The site on this target, a eukaryotic cupin type-2 domain-containing protein, mixes aromatic rings with histidines and charged groups, and it spans both strands and loops. A binder has to cover the nonpolar surface without leaving nearby polar groups buried and unpaired. The binder here is a 122-residue nanobody, numbered sequentially along its chain and not by an antibody scheme. All structures and binding outcomes are computational predictions, presumably reasonable but not measured.

Target sequence: MLRPFQSRPLATNGHKLREDGSRPRPVPTAALKVEKWDERRDGSLSKASVAEKLRKQGYTTNFYTFNPGTVFPDHSHQCHKKDSIVSGRMLFRMKGEEIVLQPGDMLEVPKGATHYAAVVGADPVVFVDASKK

Starting nanobody: EVQLQASGGGFVQPGGSLRLSCAASGATSSFGVMGWFRQAPGKEREFVSAITLPFDDIHYYADSVKGRFTISRDNSKNTVYLQMNSLRAEDTATYYCAWSNQVTGGFRFDYWGQGTQVTVSS

In silico complex, binder last:
């Protein structure tokens, strides 16, 4: 079996990845923006209500169910994403920060932002993949 | 069982382009990883690119090919492509496609296709 190739480890505070004191590369970096579910505002949590909230925010959505053990190594997208959880728990790591998304959580993933994602625990994750151009 | 057929190799001048195809049959997993590897004579097989199915935009590249190679898929044909542009002599190798039924962080592949030869020479 060939050794798998993986992305480099997440960068720490950017300083070691900068060229010779020049301005940082134009990497879309932001603090993790996590929107919480509020049943008074958003209704009862479900696949339908999560998709409706995202659609109202201008996103196109797709549903997936990820089984325990699922891991997406560091990757990025060419569009803005809002990764949203209906059930289960999913770890996200982006720019040296980690968060475990809970049911109802929505994480903004900017265009070009490198991130890692993995199912946590023994329950499947019902996931809404939301994209905006 | 998954069977893989790699094709599209050939002879090309430096700076040229080729498109490799990997057709999978027998695959039953809705989530999986298809990877491209290459091996030049006397060298270890090395990772080139991978794509996580059923997604079009969760893909990975070795640093040596980033910006020159593009991995993509055709949903209607269960086929993964590797578009190779700006080819260099060091890209000369036998290219292999590989498949895993699991989406894990290690990119461990259980199924391997026959290789297709890519030769870049002036």
């Amino acid at each position: 079996m060939l050794r798998p190739f993986q992305s480099r480890p997440l960068a720490t505070n950017g300083h070691k990845l900068r060229e010779d004191g020049s301005r940082p590369r134009p990497v879309p970096t932001a603090a993790l923006k996590v929107e919480k579910w509020d049943e008074r505002r958003d209704g009862s949590l479900s696949k339908a209500s999560v998709a409706e909230k995202l659609r109202k925010q201008g996103y196109t959505t797709n549903f997936y169910t990820f089984n325990p053990g699922t891991v997406f190594p560091d990757h990025s997208h060419q569009c803005h994403k809002k990764d949203s959880i209906v059930s289960g728990r999913m770890l996200f790591r982006m720019k040296g920060e980690e968060i475990v998304l809970q049911p109802g959580d929505m994480l903004e993933v900017p265009k070009g932002a490198t991130h890692y994602a993995a199912v946590v625990g023994a329950d499947p994750v019902v996931f809404v993949d939301a994209s905006k151009k | 069982e998954v069977q893989l057929q790699a094709s599209g190799g050939g002879f090309v001048q430096p700076g040229g382009s080729l498109r490799l195809s990997c057709a999978a049959s027998g695959a039953t997993s809705s989530f999986g990883v298809m990877g491209w590897f290459r091996q030049a004579p006397g060298k270890e097989r090395e990772f080139v690119s991978a794509i996580t199915l059923p997604f079009d935009d969760i893909h990975y590249y070795a640093d040596s090919v980033k910006g020159r190679f593009t991995i993509s898929r055709d949903n209607s044909k269960n086929t993964v492509y590797l578009q190779m542009n700006s080819l260099r002599a060091e890209d000369t190798a036998t290219y292999y496609c590989a498949w895993s039924n699991q989406v894990t962080g290690g990119f461990r592949f259980d199924y391997w296709g026959q290789g297709t030869q890519v030769t870049v020479s002036s």

In the starting model, binder Phe31 of CDR1 and Phe55 of CDR2 lie against target Tyr64 and Phe66, while CDR3 and framework Tyr60 meet the target loop around Phe72 and Pro73. Each candidate makes one replacement in the template, the best design up to that point, and is compared with it.

## Candidate 1: F31I

Binder Phe31, in CDR1, rests against target Tyr64 and Phe66. The F31I variant is predicted to leave the nanobody far better able to bind, and it becomes the template. Ile31 keeps the Phe66 contact and the pose shifts, bringing binder Pro54 onto Tyr64 and taking binder Val103 off target Thr70. A smaller hydrophobic group may let CDR2 settle closer to the aromatic patch.

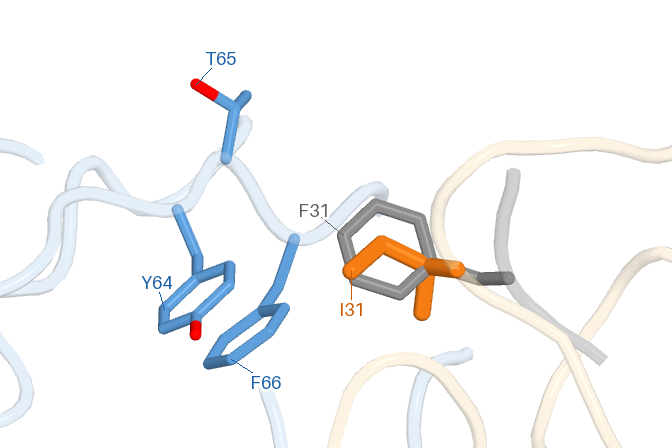
F31I beside target Tyr64, Thr65 and Phe66, with the old side chain gray, the new one orange and target residues blue. Throughout, dashed lines are the polar contacts of just the one model drawn; a bond that most other predictions lack is treated as absent in the text.

## Candidate 2: V103I

In CDR3, binder Val103 touches target Phe72 and forms a main-chain hydrogen bond with target Val71. The V103I replacement is predicted to be roughly neutral for affinity, and the template stands. Both contacts survive a shift in pose. Isoleucine shares valine's branching at the beta carbon, and its extra carbon appears to add nothing useful.

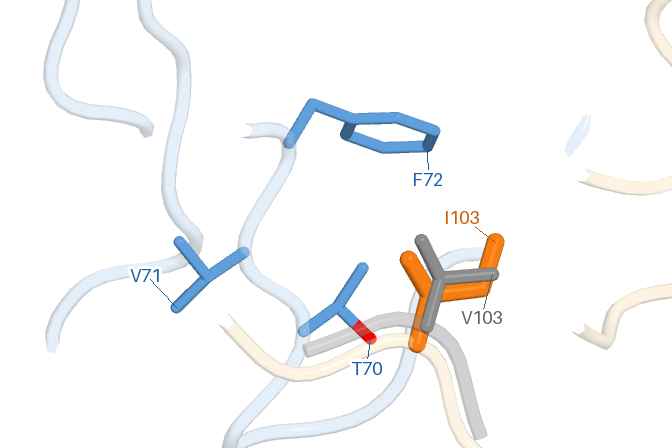
V103I with target Thr70, Val71 and Phe72.

## Candidate 3: D57E

Binder Asp57, in CDR2, lies against target His77 and hydrogen-bonds to it. Our model suggests that D57E greatly hinders recognition of the target, so Asp57 stays. Glu57 makes the same contacts, and binder Phe47 even gains one with target Phe5. The contacts do not explain the loss, though accommodating a longer acid may force a less favorable pose.

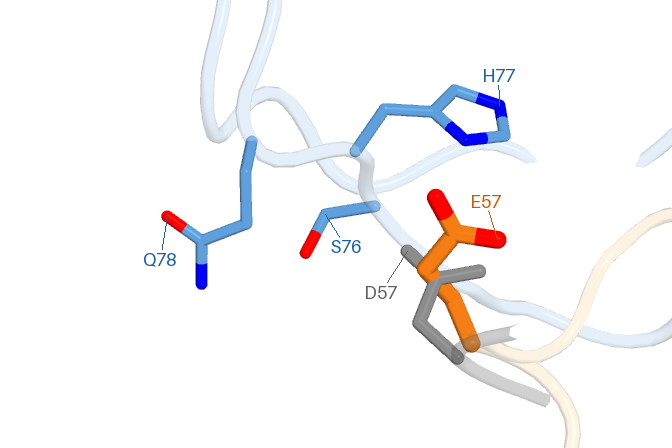
D57E near target Ser76, His77 and Gln78, with the old binder laid onto the new pose.

## Candidate 4: F55Y

The ring of binder Phe55 sits among target Tyr64, Phe66 and Phe72. Once F55Y is made, the modelled interaction is severely undermined, and the replacement is dropped. Tyr55 additionally reaches target Phe127 and Asp129, but binder Pro54 leaves Tyr64. Binder Asp56 takes over the His77 hydrogen bond from Asp57 and pairs with target Lys81, while also approaching the like charge of Asp129. The hydroxyl probably fits poorly here and rearranges CDR2.

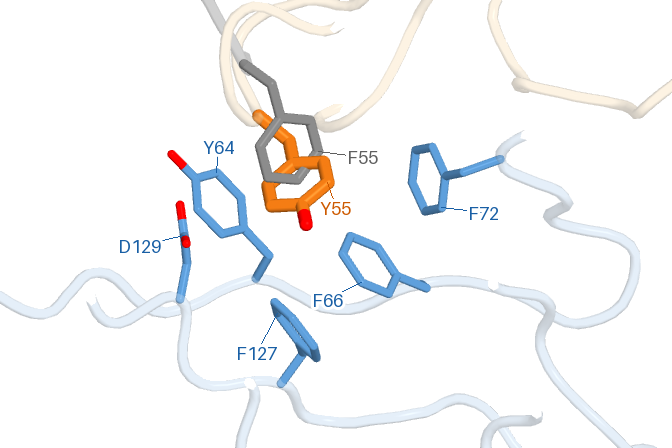
F55Y among target Tyr64, Phe66, Phe72, Phe127 and Asp129, with the old binder laid onto the new pose.

## Candidate 5: G105H

Binder Gly105, in CDR3, only grazes target Val71 and Pro73. It would seem that G105H leaves predicted affinity lower, and the template is unchanged. His105 rests on Val71 in a shifted pose. Glycine permits backbone angles that other residues resist, and losing that freedom may cost more than the contact returns.

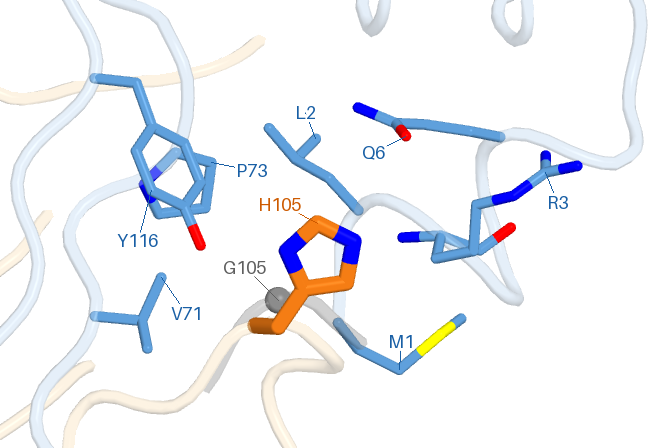
G105H near target Val71, Pro73, Tyr116 and several N-terminal residues, with the old binder laid onto the new pose.

## Candidate 6: V103L

Binder Val103 still holds target Val71 through its backbone and Phe72 through its side chain. V103L, compared with the template, is predicted to reduce affinity sharply and is set aside. Leu103 retains both contacts, and binder Phe55 moves against target Asp129. Since the equally large isoleucine is tolerated, shape is the likelier cause: leucine branches farther out and restrains the backbone less.

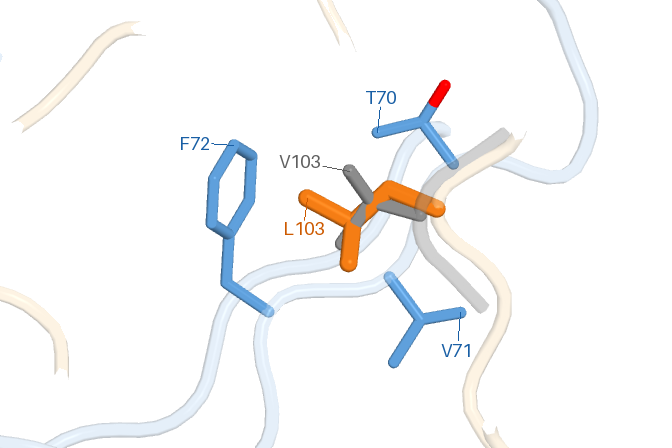
V103L with target Thr70, Val71 and Phe72.

## Candidate 7: F107W

Binder Phe107, in CDR3, lies against target Pro73. The F107W variant is expected to be far less able to bind and is not kept. Trp107 stays on Pro73, but the pose moves and binder Tyr60 loses target His75. New contacts, binder Phe37 with target Phe5 and binder Phe55 with target Asp129, do not compensate. The larger ring may push the neighboring framework out of place.

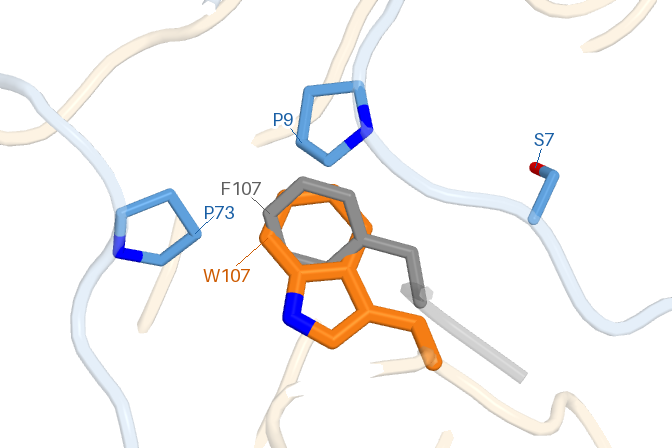
F107W near target Ser7, Pro9 and Pro73, with the old binder laid onto the new pose.

## Candidate 8: G105M

This candidate returns to binder Gly105 and its faint contact with target Val71 and Pro73. The G105M replacement reduces computed affinity, so glycine remains. Met105 touches Val71, Pro73 and target Tyr116 with no notable change in pose. Two quite different side chains both add contact and fare worse, which suggests that the loop favors glycine's conformation or small size.

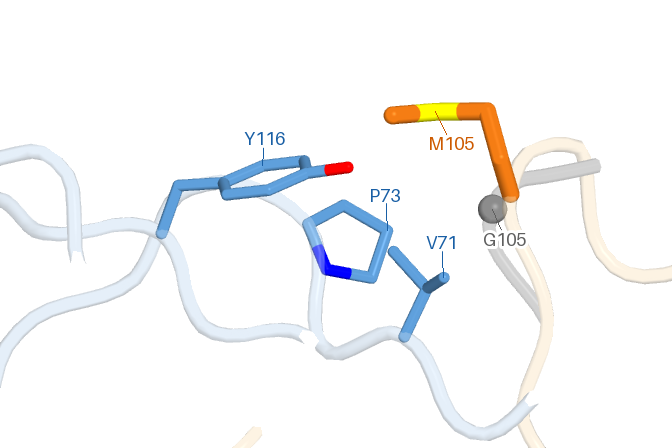
G105M with target Val71, Pro73 and Tyr116.

## Candidate 9: V103P

Proline now replaces binder Val103, the partner of target Val71 and Phe72. Our model suggests that V103P enhances recognition, and it joins F31I in the template. Pro103 lies against target Thr70 and keeps the main-chain bond to Val71, necessarily through its carbonyl. Binder Gln102 gains hydrogen bonds to Thr70 and the backbone of target Pro68, and binder Phe47 meets target Phe5. Proline plausibly fixes CDR3 in a useful shape, consistent with the beta-branched residues faring better than leucine.

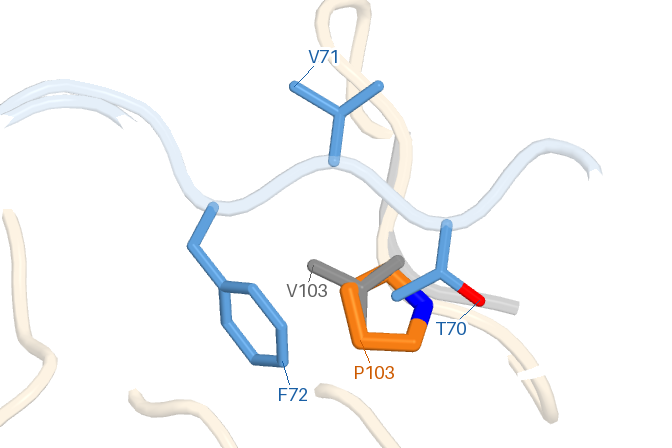
V103P with target Thr70, Val71 and Phe72, the old binder laid onto the new pose.

## Candidate 10: F107W

In the proline-containing template, binder Phe107 touches target Phe5 as well as Pro73. With F107W made here, the predicted interaction is again much weakened, and Phe107 stays. Trp107 keeps Pro73 and hydrogen-bonds to the backbone of target Val71, but it loses Phe5. Binder Gln102 also gives up its bond to target Pro68 and its packing on Thr70. In both templates, the bulkier ring seems to dislodge other contacts.

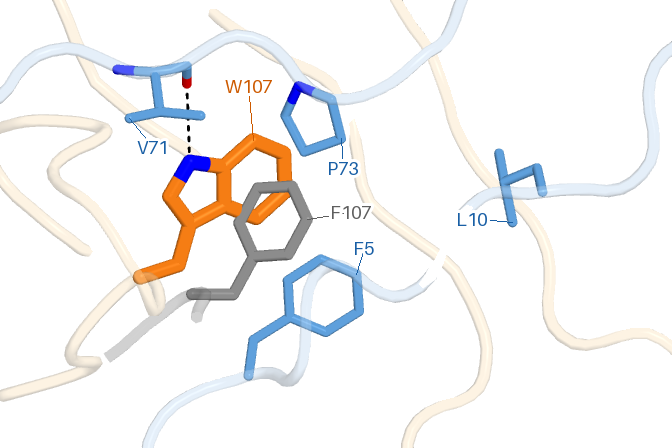
F107W with target Phe5, Leu10, Val71 and Pro73.

## Candidate 11: I31A

Binder Ile31 contacts both target Tyr64 and Phe66 in the current pose. I31A would seem to leave modelled affinity far lower and is discarded. Ala31 reaches only Phe66. Binder Ser30 gains a hydrogen bond to the backbone of target Thr65, and binder Pro54 and Phe55 gain target Phe66 and Phe127 respectively, yet these do not offset the change. Position 31 apparently suits an intermediate size, with alanine filling too little space and phenylalanine too much.

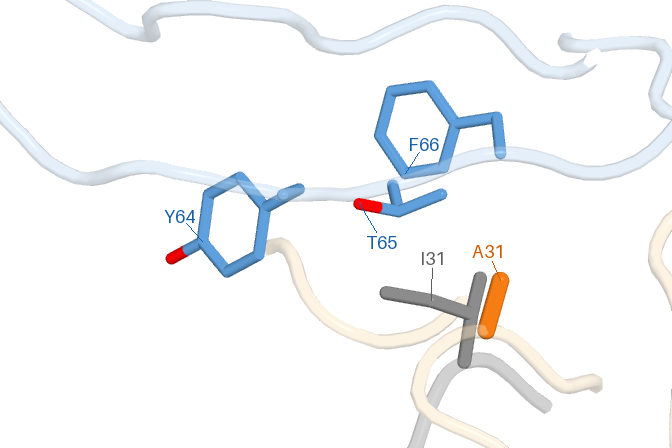
I31A beside target Tyr64, Thr65 and Phe66.

## Candidate 12: P54Y

Binder Pro54, in CDR2, rests on target Tyr64. Relative to the template, P54Y is predicted to reduce affinity greatly and is not carried forward. The model cannot place this variant with confidence, so no contacts can be assigned to Tyr54. Added bulk and the loss of proline's backbone restraint are both possible causes.

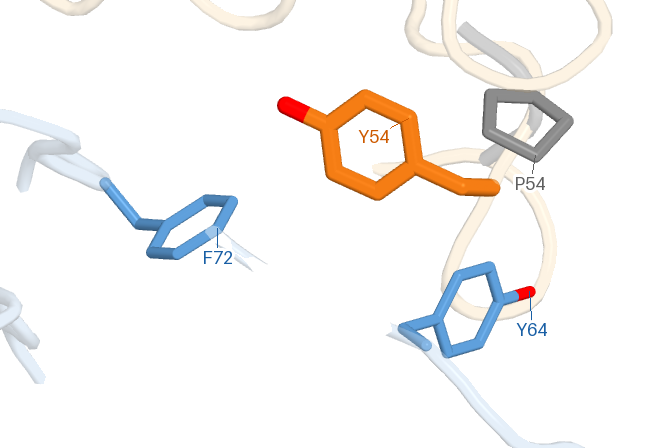
P54Y with target Tyr64 and Phe72.

## Candidate 13: F107Y

F107Y adds a hydroxyl to binder Phe107, whose ring touches target Phe5 and Pro73. The variant is expected to be less able to bind, and the template stands. Tyr107 has no consistent target contact in the shifted pose, and binder Gln102 no longer packs against target Thr70. Together with the tryptophan results, this points to a space suited to a plain phenyl ring.

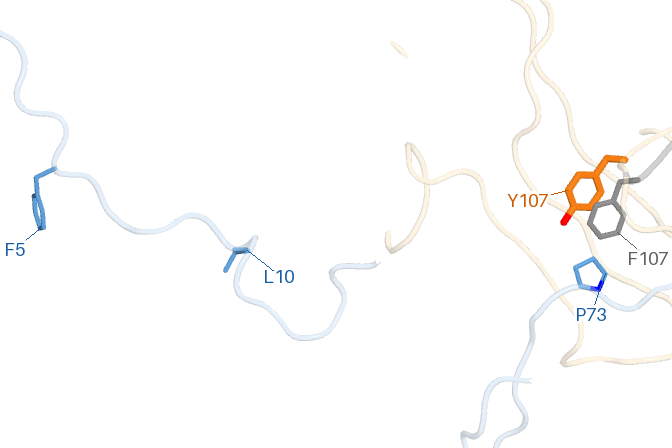
F107Y with target Phe5, Leu10 and Pro73.

## Candidate 14: D57G

D57G removes the side chain by which binder Asp57 touches and hydrogen-bonds to target His77. The replacement enhances predicted affinity and is adopted into the template. Gly57 has no lasting contact of its own, but binder Pro54 gains target Phe66 and Phe72, and the Phe55 backbone hydrogen-bonds to target Tyr64. Several packing contacts lapse: binder Ile31 with Tyr64, binder Thr52 with Phe72, and binder Gln102 with target Thr70. Given the glutamate result, an acid here may restrict how CDR2 seats, whereas glycine lets it adjust.

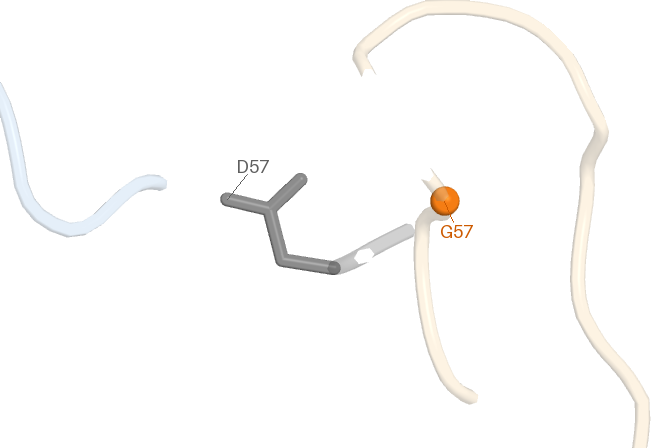
D57G with the old binder laid onto the new pose and no target residue near enough to be drawn.

## Candidate 15: Q102R

Binder Gln102, in CDR3, hydrogen-bonds to target Thr70 and the backbone of Pro68. Our model suggests that Q102R strongly hinders recognition, so glutamine stays. Arg102 keeps the Pro68 bond but merely lies against Thr70. A compact amide that both donates and accepts hydrogen bonds probably matches this loop better than a long, charged donor.

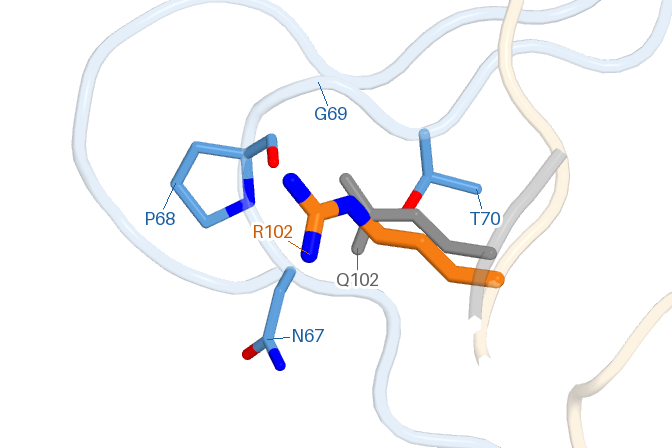
Q102R with target Asn67, Pro68, Gly69 and Thr70.

## Candidate 16: F55W

Binder Phe55 now contacts target Tyr64, Phe66, Phe72, His77, Phe127 and Asp129, and its backbone bonds to Tyr64. Once F55W is made, the computed interaction is greatly weakened, and the template is retained. Trp55 keeps the hydrogen bond and most neighbors, but loses the packing on Tyr64 as the pose shifts. As with tyrosine, the pocket seems to have little room beyond a phenyl ring.

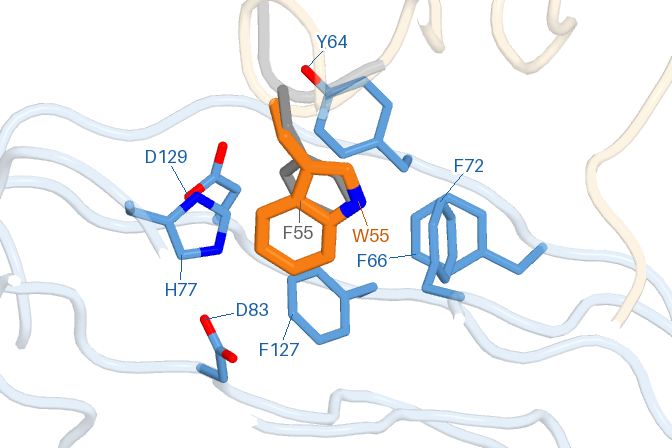
F55W among target Tyr64, Phe66, Phe72, His77, Asp83, Phe127 and Asp129.

## Candidate 17: G106S

Binder Gly106, in CDR3, has no regular contact with the target. It would seem that G106S leaves predicted affinity about where it was, and Gly106 is kept. Ser106 only brushes target Leu2. The position probably lies at the edge of the interface, where a small side chain matters little.

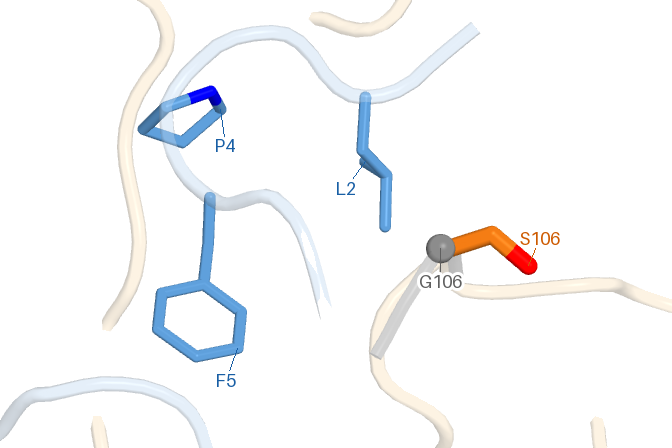
G106S near target Leu2, Pro4 and Phe5.

## Candidate 18: F55R

F55R places a positive charge at binder Phe55, within the aromatic pocket bordered by target His77 and Asp129. Compared with the template, it is predicted to reduce affinity severely and is rejected. No reliable pose emerges, so nothing supports a salt bridge to Asp129. Arginine probably cannot replace the ring's packing, and burying its charge would be costly.

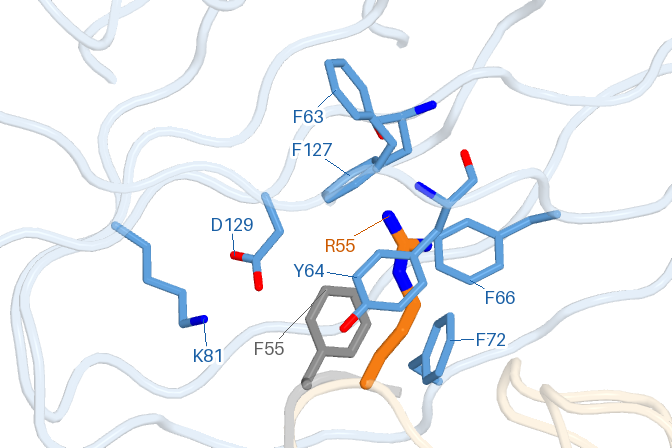
F55R near target Tyr64, Phe66, Phe72, Lys81, Phe127 and Asp129, with the variant laid onto the earlier design's pose.

## The final design and what the site favors

The best design overall is F31I/D57G/V103P. It is predicted to bind far better than the starting nanobody, and its interface is modelled with confidence.

Final sequence: EVQLQASGGGFVQPGGSLRLSCAASGATSSIGVMGWFRQAPGKEREFVSAITLPFDGIHYYADSVKGRFTISRDNSKNTVYLQMNSLRAEDTATYYCAWSNQPTGGFRFDYWGQGTQVTVSS

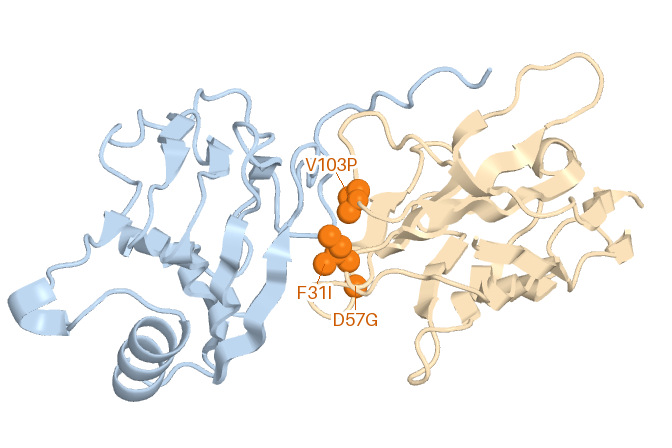
The whole final complex, with the target pale blue, the binder pale orange and the side chains that differ from the start as orange spheres.

The predictions favor close nonpolar packing on the target's Tyr64, Phe66 and Phe72. Binder position 55 carries the center of this interface and prefers phenylalanine, supported by proline at 54 and a medium-sized hydrophobic residue, isoleucine, at 31. Glycine at 57 is preferred to either acid. Binder Ile58 and Tyr60, which were not varied, extend the interface over target Phe72, Pro73, His75 and His77.

Along the target loop from Pro68 to Pro73, the predictions favor glutamine at binder position 102 for hydrogen bonding, proline at 103 against the Val71 backbone, glycine at 105, and phenylalanine at 107 against Pro73. Position 106 tolerates serine. They disfavor larger or hydroxylated rings at 55 and 107, arginine at 55 or 102, tyrosine at 54, leucine at 103, alanine at 31 and bulky side chains at 105. At this site, added contacts alone are a poor guide, and the favored replacements appear to work by helping neighboring residues fit.